Designing a minibinder for a bacterial cyclophilin-like domain

The target is a bacterial protein containing a cyclophilin-like domain. Its binding site combines strand residues, including leucine, tyrosine, tryptophan and several charged side chains, with loops that carry a phenylalanine, prolines and glutamines.

Target sequence: MKIQIKAKDAVLTATLSDSEAACDFASLLPLPLTMNDLFRREKYAHLPRAISEGGKRTHTYEVGDIAYWPPGPDVAIFYRHDGQRIPQPGIVVLGRIDSGVDVFDVPGSTSVTIALISGAQGRR

Starting binder, 68 residues in three helices: SEERNEEVQDIIEAALEELGIEGLSKDQMADIFEGVAEEMLENGYDPEEFDEFVEIAKEIILEVIASN

Modelled complex:
């Protein structure tokens, strides 16, 4: 399943996993978000509701990962490594940005709109 | 400042472990980070003071949790 992440100066694509969490995340789309910065490692935003935690749970991440943080409930995009582990309860992996994640390597907040693109293709 | 960010995170992680606290929101973590970083800047941080700053971080963590 492919999604689009439209930032002010860039349009990115990402690939969601087939997990229950990723499907439930996709059900929120389209989703306008103001993403805040944490640790100069990730941009995150509060989700309008909790989603399914059915998926890969991990305490590690890769640059480009899109993940769910249940205690927020938050969605996060990791744009830089800092060598730190993700604390309990860990993140639930939703997908990964295909390319261009470096556009998030800026201080402060970033406004985005996240939307489905694969569902439109499959229904036409 | 990236080296300072890692030191702040290490202090916070130690404080959370000692308190047995898990599952803070990203907003709470950001508030805690800012508070600890400010204390380290205002008081001058020396790595030999790690344990002292862990105790300071515990107080900040508890204040952030109580305000939410």
């Amino acid at each position: 399943m492919k999604i689009q992440i439209k930032a002010k100066d860039a349009v990115l694509t990402a690939t969601l996993s087939d997990s229950e969490a990723a499907c439930d995340f996709a059900s929120l789309l389209p989703l306008p978000l103001t993403m805040n910065d944490l640790f100069r490692r990730e941009k995150y935003a509060h989700l309008p509701r909790a989603i399914s935690e059915g998926g890969k749970r991990t305490h590690t991440y890769e640059v480009g990962d899109i993940a769910y943080w249940p205690p927020g409930p938050d969605v996060a995009i990791f744009y830089r490594h800092d060598g730190q582990r993700i604390p309990q309860p860990g993140i639930v992996v939703l997908g990964r940005i295909d390319s261009g994640v470096d556009v998030f390597d800026v201080p402060g907040s970033t406004s985005v709109t996240i939307a489905l693109i694969s569902g439109a293709q499959g229904r036409r | 400042s990236e080296e300072r960010n890692e030191e702040v995170q290490d202090i916070i992680e130690a404080a959370l472990e000692e308190l047995g606290i898990e599952g803070l929101s990203k907003d709470q973590m950001a508030d805690i980070f800012e508070g600890v970083a400010e204390e380290m800047l205002e008081n001058g941080y020396d790595p030999e003071e790690f344990d002292e700053f862990v105790e300071i971080a515990k107080e900040i963590i508890l204040e952030v949790i109580a305000s939410n």

All structures here, and the effects of all substitutions, are computed rather than measured. Each mutant is built on the best design so far, the incumbent, and compared with it. Substitutions are always in the binder, and their contact partners are in the target.

1. What does Gly23→His/Met29→Ile do? Prediction: the pair is neutral, and the starting design stays. In the loop after helix 1, Gly23 makes a backbone hydrogen bond with the target's Gln88, whereas histidine only grazes Pro71. In helix 2, Ile29 keeps methionine's contact with the target's Leu38 and adds Phe39, so loss and gain may offset each other.

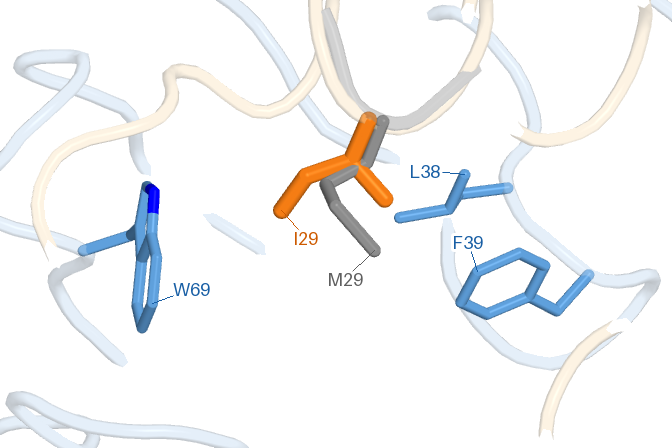
Met29→Ile beside the target's Leu38, Phe39 and Trp69, with the old side chain gray, the new one orange and target residues blue. Only one of the repeated predictions is pictured each time, with dashes for its possible hydrogen bonds; only those that persist from model to model count as bonds in the text.

2. How does Glu22→Ser/Asp31→Lys fare? Prediction: it is computed to be neutral and is not kept. Serine rests against the target's Gln88 as glutamate did, suggesting that this loop contact needs no charge. Position 31, in helix 2, has no lasting contact with the target either way.

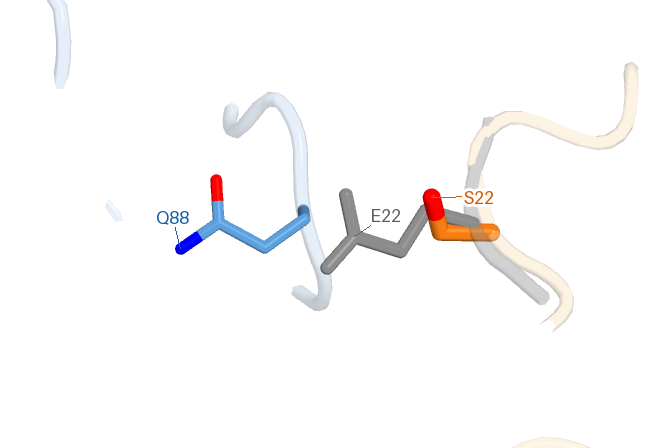
Glu22→Ser next to the target's Gln88.

3. What about Glu2→Asp/Gly23→Asn? Prediction: no real change, so the incumbent stands. At the start of helix 1, the shorter acid switches its salt bridge from the target's Arg40 to Arg80. Asn23 gives up the backbone bond to Gln88 and lies against Pro71. That bond has now gone twice without a net cost, so it looks dispensable.

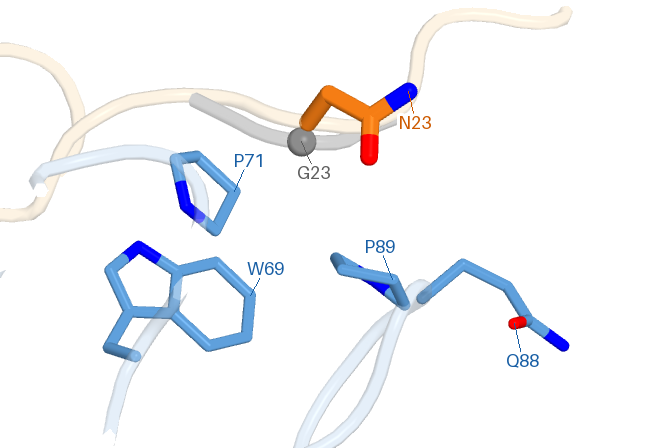
Gly23→Asn among the target's Trp69, Pro71, Gln88 and Pro89.

4. What is the effect of Gln9→Tyr/Ser25→Thr? Prediction: this mutant is neutral and is set aside. Tyr9, in helix 1, touches the target's Phe39 and Gln84 as glutamine did, trading a hydrogen bond to Asp82 for one to the Arg85 backbone. Loop residue 25 only skims the target's Trp69, Pro71 and Gly72, whether serine or threonine.

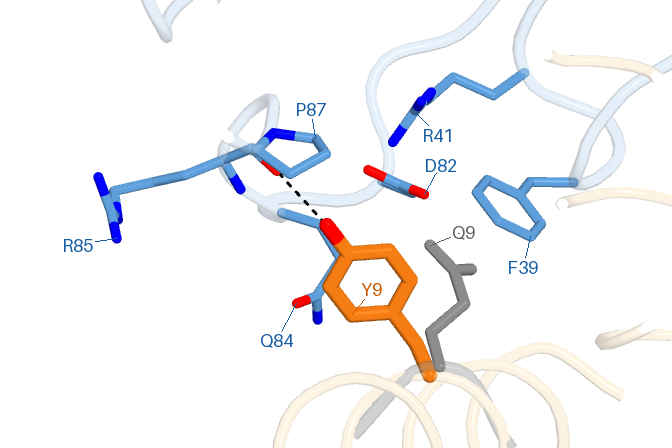
Gln9→Tyr with the target's Phe39, Asp82, Gln84 and Arg85.

5. How does Asp10→Pro/Lys26→Arg compare? Prediction: it is deleterious and is dropped. The mutant has no reliable bound arrangement, so only the old contacts offer clues. Asp10 hydrogen-bonds to the target's Gln84, and proline would remove that bond and probably distort helix 1. Lys26, at the start of helix 2, nestles among the target's Leu38, Glu42, Tyr44, Trp69 and Asp74, where arginine may fit poorly. Either could be responsible.

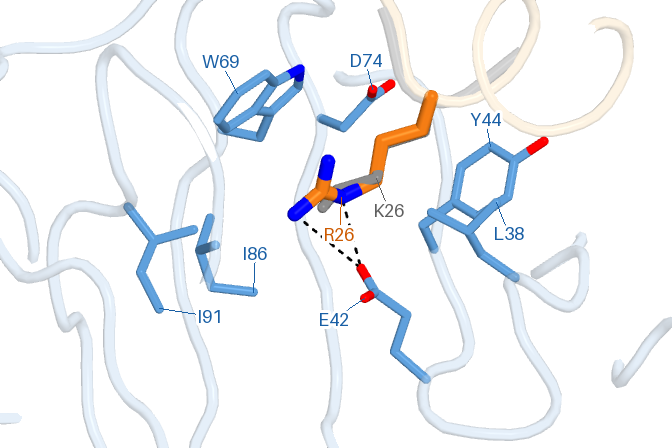
Lys26→Arg among the target's Leu38, Glu42, Tyr44, Trp69 and Asp74.

6. What happens with Lys26→Leu/Leu62→Glu? Prediction: the result is neutral, leaving the incumbent in place. Leu26 loses the salt bridge to the target's Glu42 but also removes a positive charge near Arg41. It still lies against Leu38, Tyr44, Trp69 and Asp74, with backbone hydrogen bonds to Tyr44 and Asp74. This pocket seems content with a hydrocarbon side chain. Position 62, in helix 3, makes no stable target contact.

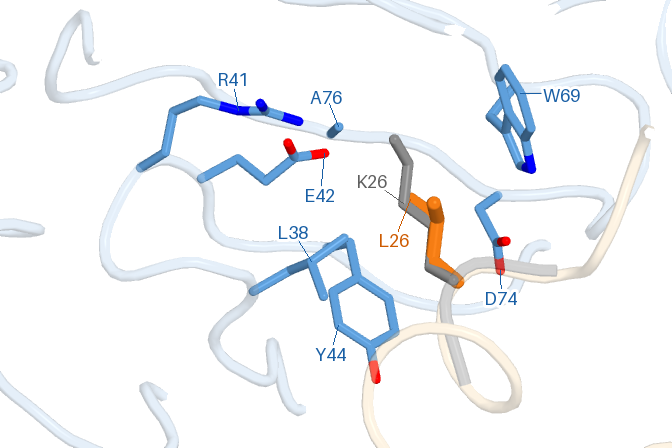
Lys26→Leu in the pocket around the target's Leu38, Glu42, Tyr44, Trp69 and Asp74.

7. Where does Leu24→Val/Asp27→Gln lead? Prediction: the pair is computed to be strongly favorable and becomes the incumbent. The direct contacts hardly explain it: loop residue 24 keeps its backbone hydrogen bond to the target's Trp69, and residue 27 in helix 2 still touches and hydrogen-bonds to Tyr44. Elsewhere, the binder's Glu2 gains the target's Arg80, Glu6 gains Gln84 and Ser25 gains Gly72, while Gln9 loses its bond to Asp82. Branched valine may shape the loop better, and glutamine removes a charge beside an aromatic ring, but their shares cannot be separated.

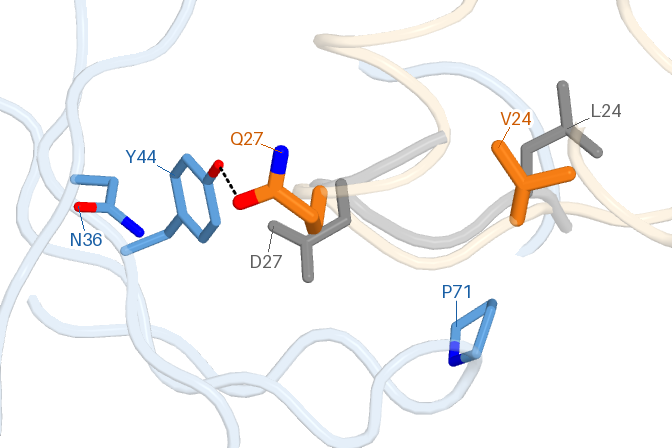
Asp27→Gln and Leu24→Val near the target's Asn36, Tyr44 and Pro71.

8. What does Val24→Leu/Ser25→Thr do? Prediction: it is strongly unfavorable and is discarded. The backbone bond to the target's Trp69 survives, but Thr25 loses Gly72, and the binder's Glu2 and Glu6 lose their recent gains. Since Thr25 was part of a neutral pair in mutant 4, suspicion falls on the loss of valine, though this does not isolate it.

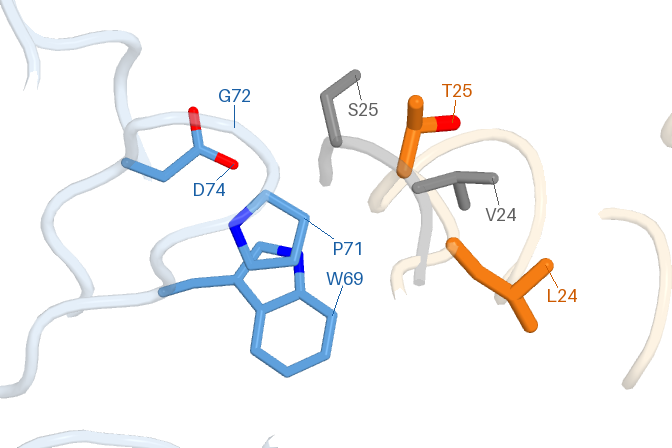
Ser25→Thr and Val24→Leu beside the target's Trp69, Pro71, Gly72 and Asp74.

9. And Glu22→Thr/Met29→Leu? Prediction: a large deleterious effect, so neither is kept. Thr22 sits more firmly on the target's Gln88 than glutamate did, while Leu29 retains Leu38 but loses Phe39. The binder's Glu6 also leaves the target's Gln84, and Ser25 leaves Gly72. Both of those contacts vanished in mutant 8 too, hinting at a similar shift in how the binder sits.

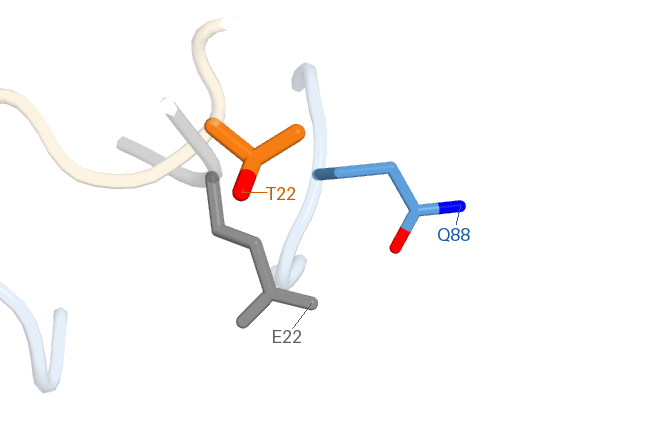
Glu22→Thr next to the target's Gln88.

10. How does Lys26→Glu/Gln27→Glu fare? Prediction: it is computed to be highly unfavorable, and the incumbent stays. No dependable pose emerges. Lys26 forms a salt bridge with the target's Glu42 and lies against Asp74, so glutamate would plausibly be repelled by both. Glu27 also puts a negative charge back beside the target's Tyr44.

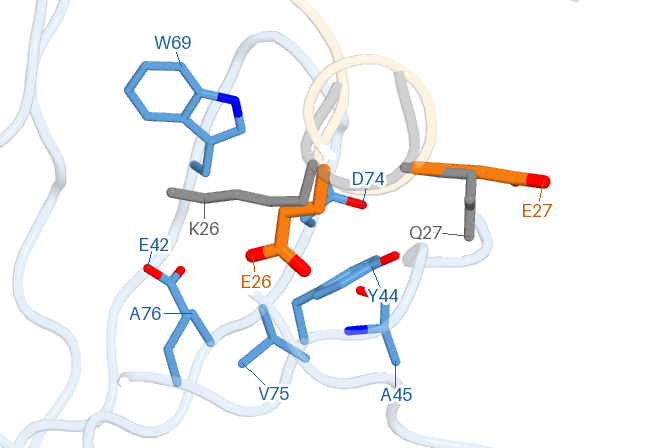
Lys26→Glu and Gln27→Glu laid onto the earlier design's pose, near the target's Glu42, Tyr44, Trp69 and Asp74.

11. What comes of Glu6→Ser/Gln9→Met, both in helix 1? Prediction: the pair is beneficial and is carried forward. Ser6 merely brushes the target's Gln84, giving up glutamate's hydrogen bond, and the binder's Met29 eases away from Leu38 and Phe39. Met9 takes over glutamine's contact with the target's Phe39. A nonpolar side chain may suit that ring better, though the contacts alone do not account for the gain.

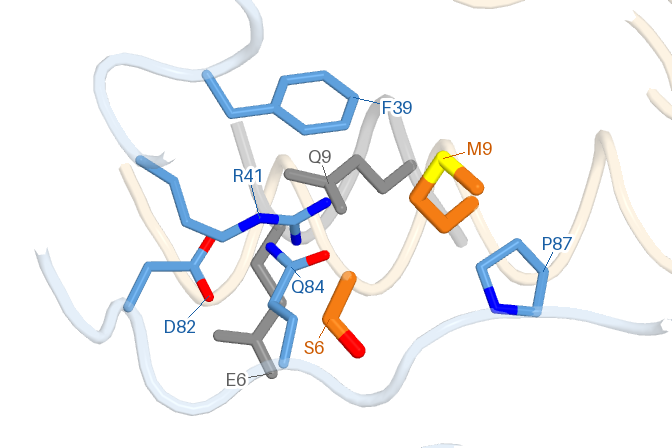
Gln9→Met and Glu6→Ser near the target's Phe39, Gln84 and Pro87.

12. What about Asn5→Glu/Ser6→Glu? Prediction: it is neutral and is not adopted. Asn5, in helix 1, hardly reaches the target's Gln84; Glu5 hydrogen-bonds to it but comes close to the like-charged Asp82. Glu6 again rests on Gln84. Its return at no net cost hints that Met9 mattered more than Ser6 in the previous step.

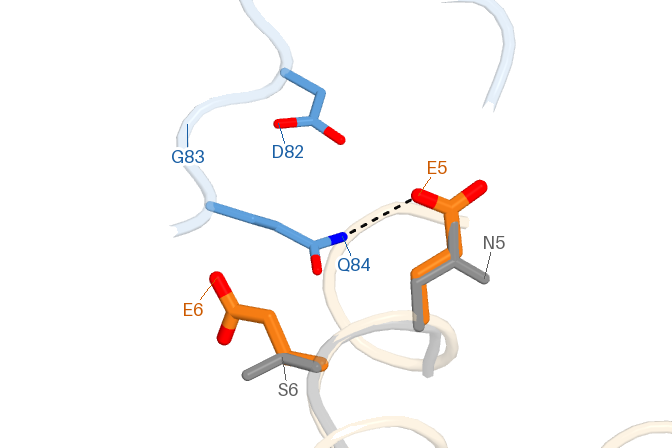
Asn5→Glu and Ser6→Glu beside the target's Asp82, Gly83 and Gln84.

13. What is the effect of Val24→Asp/Ala30→Gly? Prediction: strongly deleterious, so the incumbent holds. The binder's placement becomes uncertain. Aspartate puts a charge on the loop residue whose backbone bonds to the target's Trp69. Ala30 only lightly touches the target's Leu38 and Tyr44, but glycine could loosen helix 2, so both substitutions are suspects.

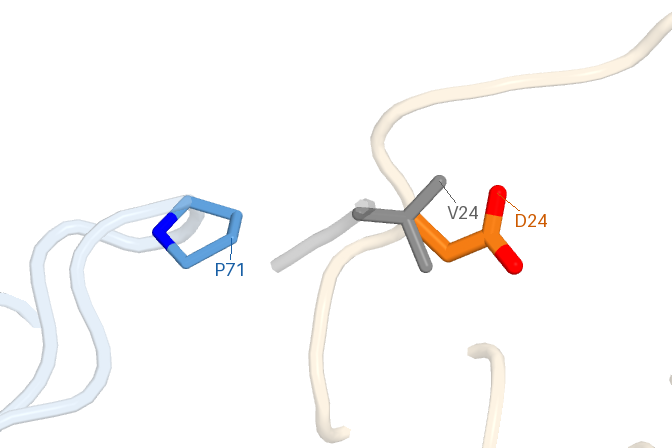
Val24→Asp near the target's Pro71.

14. How does Val24→Ile/Lys26→Glu compare? Prediction: the mutant is very unfavorable and is rejected. It has no trustworthy pose. Isoleucine is a conservative replacement for valine, whereas Glu26 again brings an acid toward the target's Glu42 and Asp74. That repulsion is the likelier cause, which leaves isoleucine's own effect unknown.

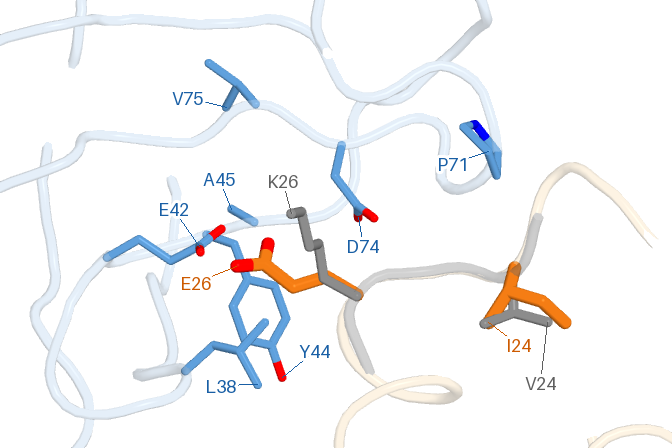
Lys26→Glu and Val24→Ile laid onto the earlier design's pose, near the target's Glu42, Tyr44, Pro71 and Asp74.

15. What happens with Glu13→Asp/Val24→Met? Prediction: a large unfavorable change is computed, and the mutant is dropped. Its position on the target is again unresolved. Glu13, in helix 1, lies against the target's Pro87, which the shorter aspartate may not reach. Methionine replaces the compact valine with a long, flexible chain that could unsettle the loop bonded to the target's Trp69.

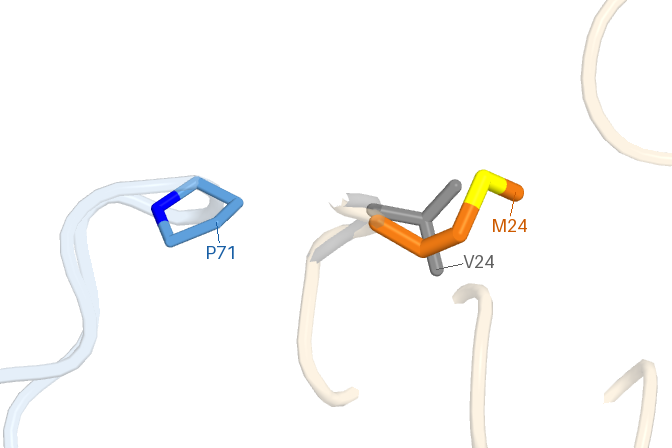
Val24→Met near the target's Pro71.

16. What does Ser6→Met/Glu13→Leu do? Prediction: it is strongly deleterious and is not kept. Packing offers no explanation, since Met6 settles on the target's Gln84 and Leu13 still meets Pro87. One possibility is that position 13 needs an acid long enough to reach the target's nearby Arg85, which would also fit mutant 15.

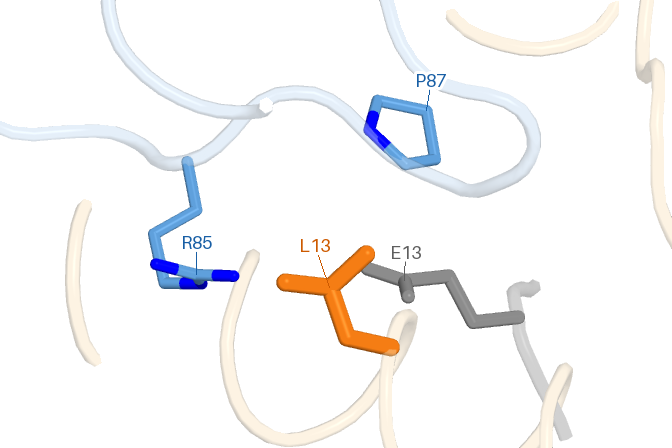
Glu13→Leu beside the target's Arg85 and Pro87.

17. Where does Asn5→Tyr/Lys26→Leu lead? Prediction: it is computed to be favorable and becomes the incumbent. Where asparagine scarcely reached the target, Tyr5 lies against Phe39 and Gln84 and hydrogen-bonds to Arg41. The binder's Met9 also gains the target's Pro87. Leu26 keeps lysine's packing and backbone bond to the target's Asp74, shedding both the Glu42 salt bridge and the like charge near Arg41. Leu26 was in a neutral pair in mutant 6, so tyrosine is the likelier contributor, although the two may cooperate.

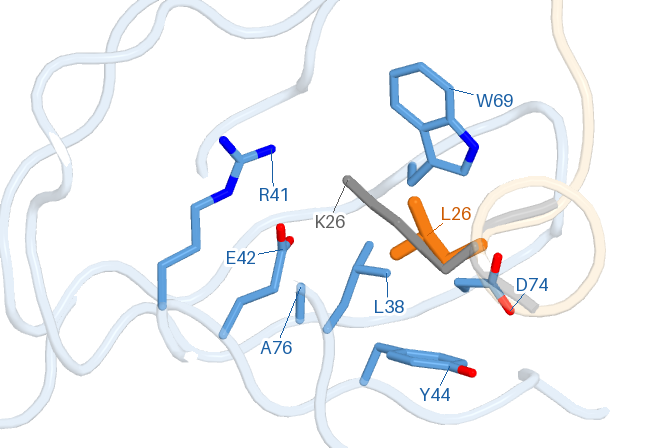
Lys26→Leu among the target's Leu38, Arg41, Tyr44, Trp69 and Asp74.

18. How does Met29→Leu/Leu41→Glu fare? Prediction: the effect is neutral, and the incumbent remains. By now Met29 only brushes the target's Phe39, and leucine is similarly distant from Phe39 and Pro87. The binder's position 41, in helix 2, has no persistent target contact. Leu29's part in mutant 9 may therefore have depended on the surrounding sequence, or Thr22 may have caused that loss.

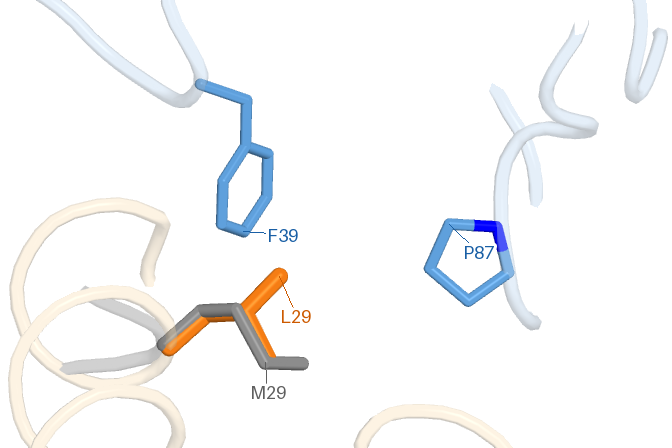
Met29→Leu near the target's Phe39 and Pro87.

19. What about Glu18→Asp/Ala37→Lys? Prediction: the pair is beneficial and is kept. Neither position, in helices 1 and 2 respectively, holds a contact with the target before or after. Yet the binder's Tyr5 now leans on the target's Arg41 and hydrogen-bonds to the Arg85 backbone, and Met9 engages Phe39. Any effect is presumably indirect, perhaps a small adjustment of the helices.

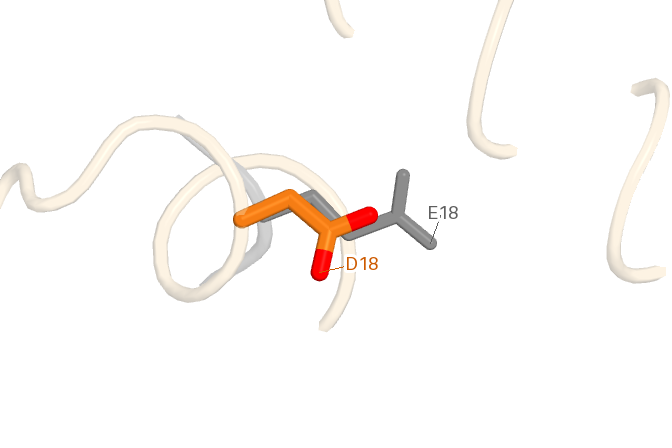
Glu18→Asp, with no target residue close enough to be drawn.

Mutant 19 is the best design overall. It is predicted to be far more favorable than the start, with a confidently modelled interface, and carries Asn5→Tyr/Glu6→Ser/Gln9→Met/Glu18→Asp/Leu24→Val/Lys26→Leu/Asp27→Gln/Ala37→Lys.

Final sequence: SEERYSEVMDIIEAALEDLGIEGVSLQQMADIFEGVKEEMLENGYDPEEFDEFVEIAKEIILEVIASN

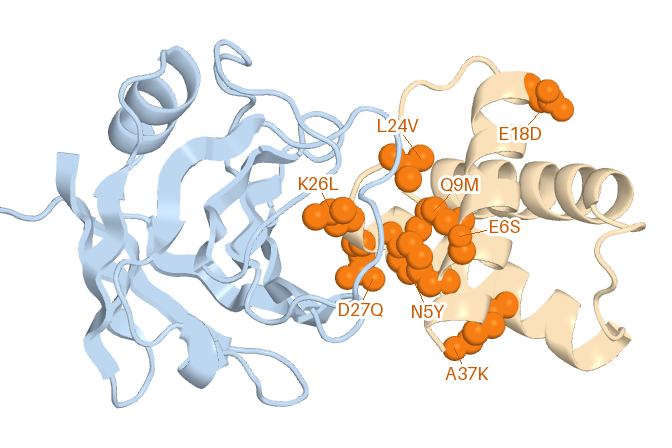
The final complex, with the target pale blue, the binder pale orange and the side chains that differ from the start shown as orange spheres.

What does this target want from a binder? The predictions favor two patches of contact, although substitutions always came in pairs, so preferences at single positions are inferences.

The first patch is the face of helix 1. It favors an aromatic side chain that can hydrogen-bond at position 5 and a flexible nonpolar one at 9. Tyr5 and Met9 join Phe33 from helix 2 around the target's Phe39. Beside them, Asp10 and Glu13 form salt bridges with the target's Arg85, and Glu13 also meets Pro87 and the Gln88 backbone.

The second patch is the loop and the start of helix 2. Here the predictions favor valine at 24, with its backbone bonded to the target's Trp69, and a small serine at 25 against Gly72. Position 26 suits leucine, or lysine, in the pocket of the target's Leu38, Tyr44, Trp69 and Asp74. Position 27 suits an uncharged glutamine against Tyr44.

The predictions argue against an acid at 26, near the target's Glu42 and Asp74, and against helix-weakening residues such as proline at 10 or glycine at 30. They also favor leaving Val24 and Glu13 alone, since every mutant that replaced either was computed to be much worse.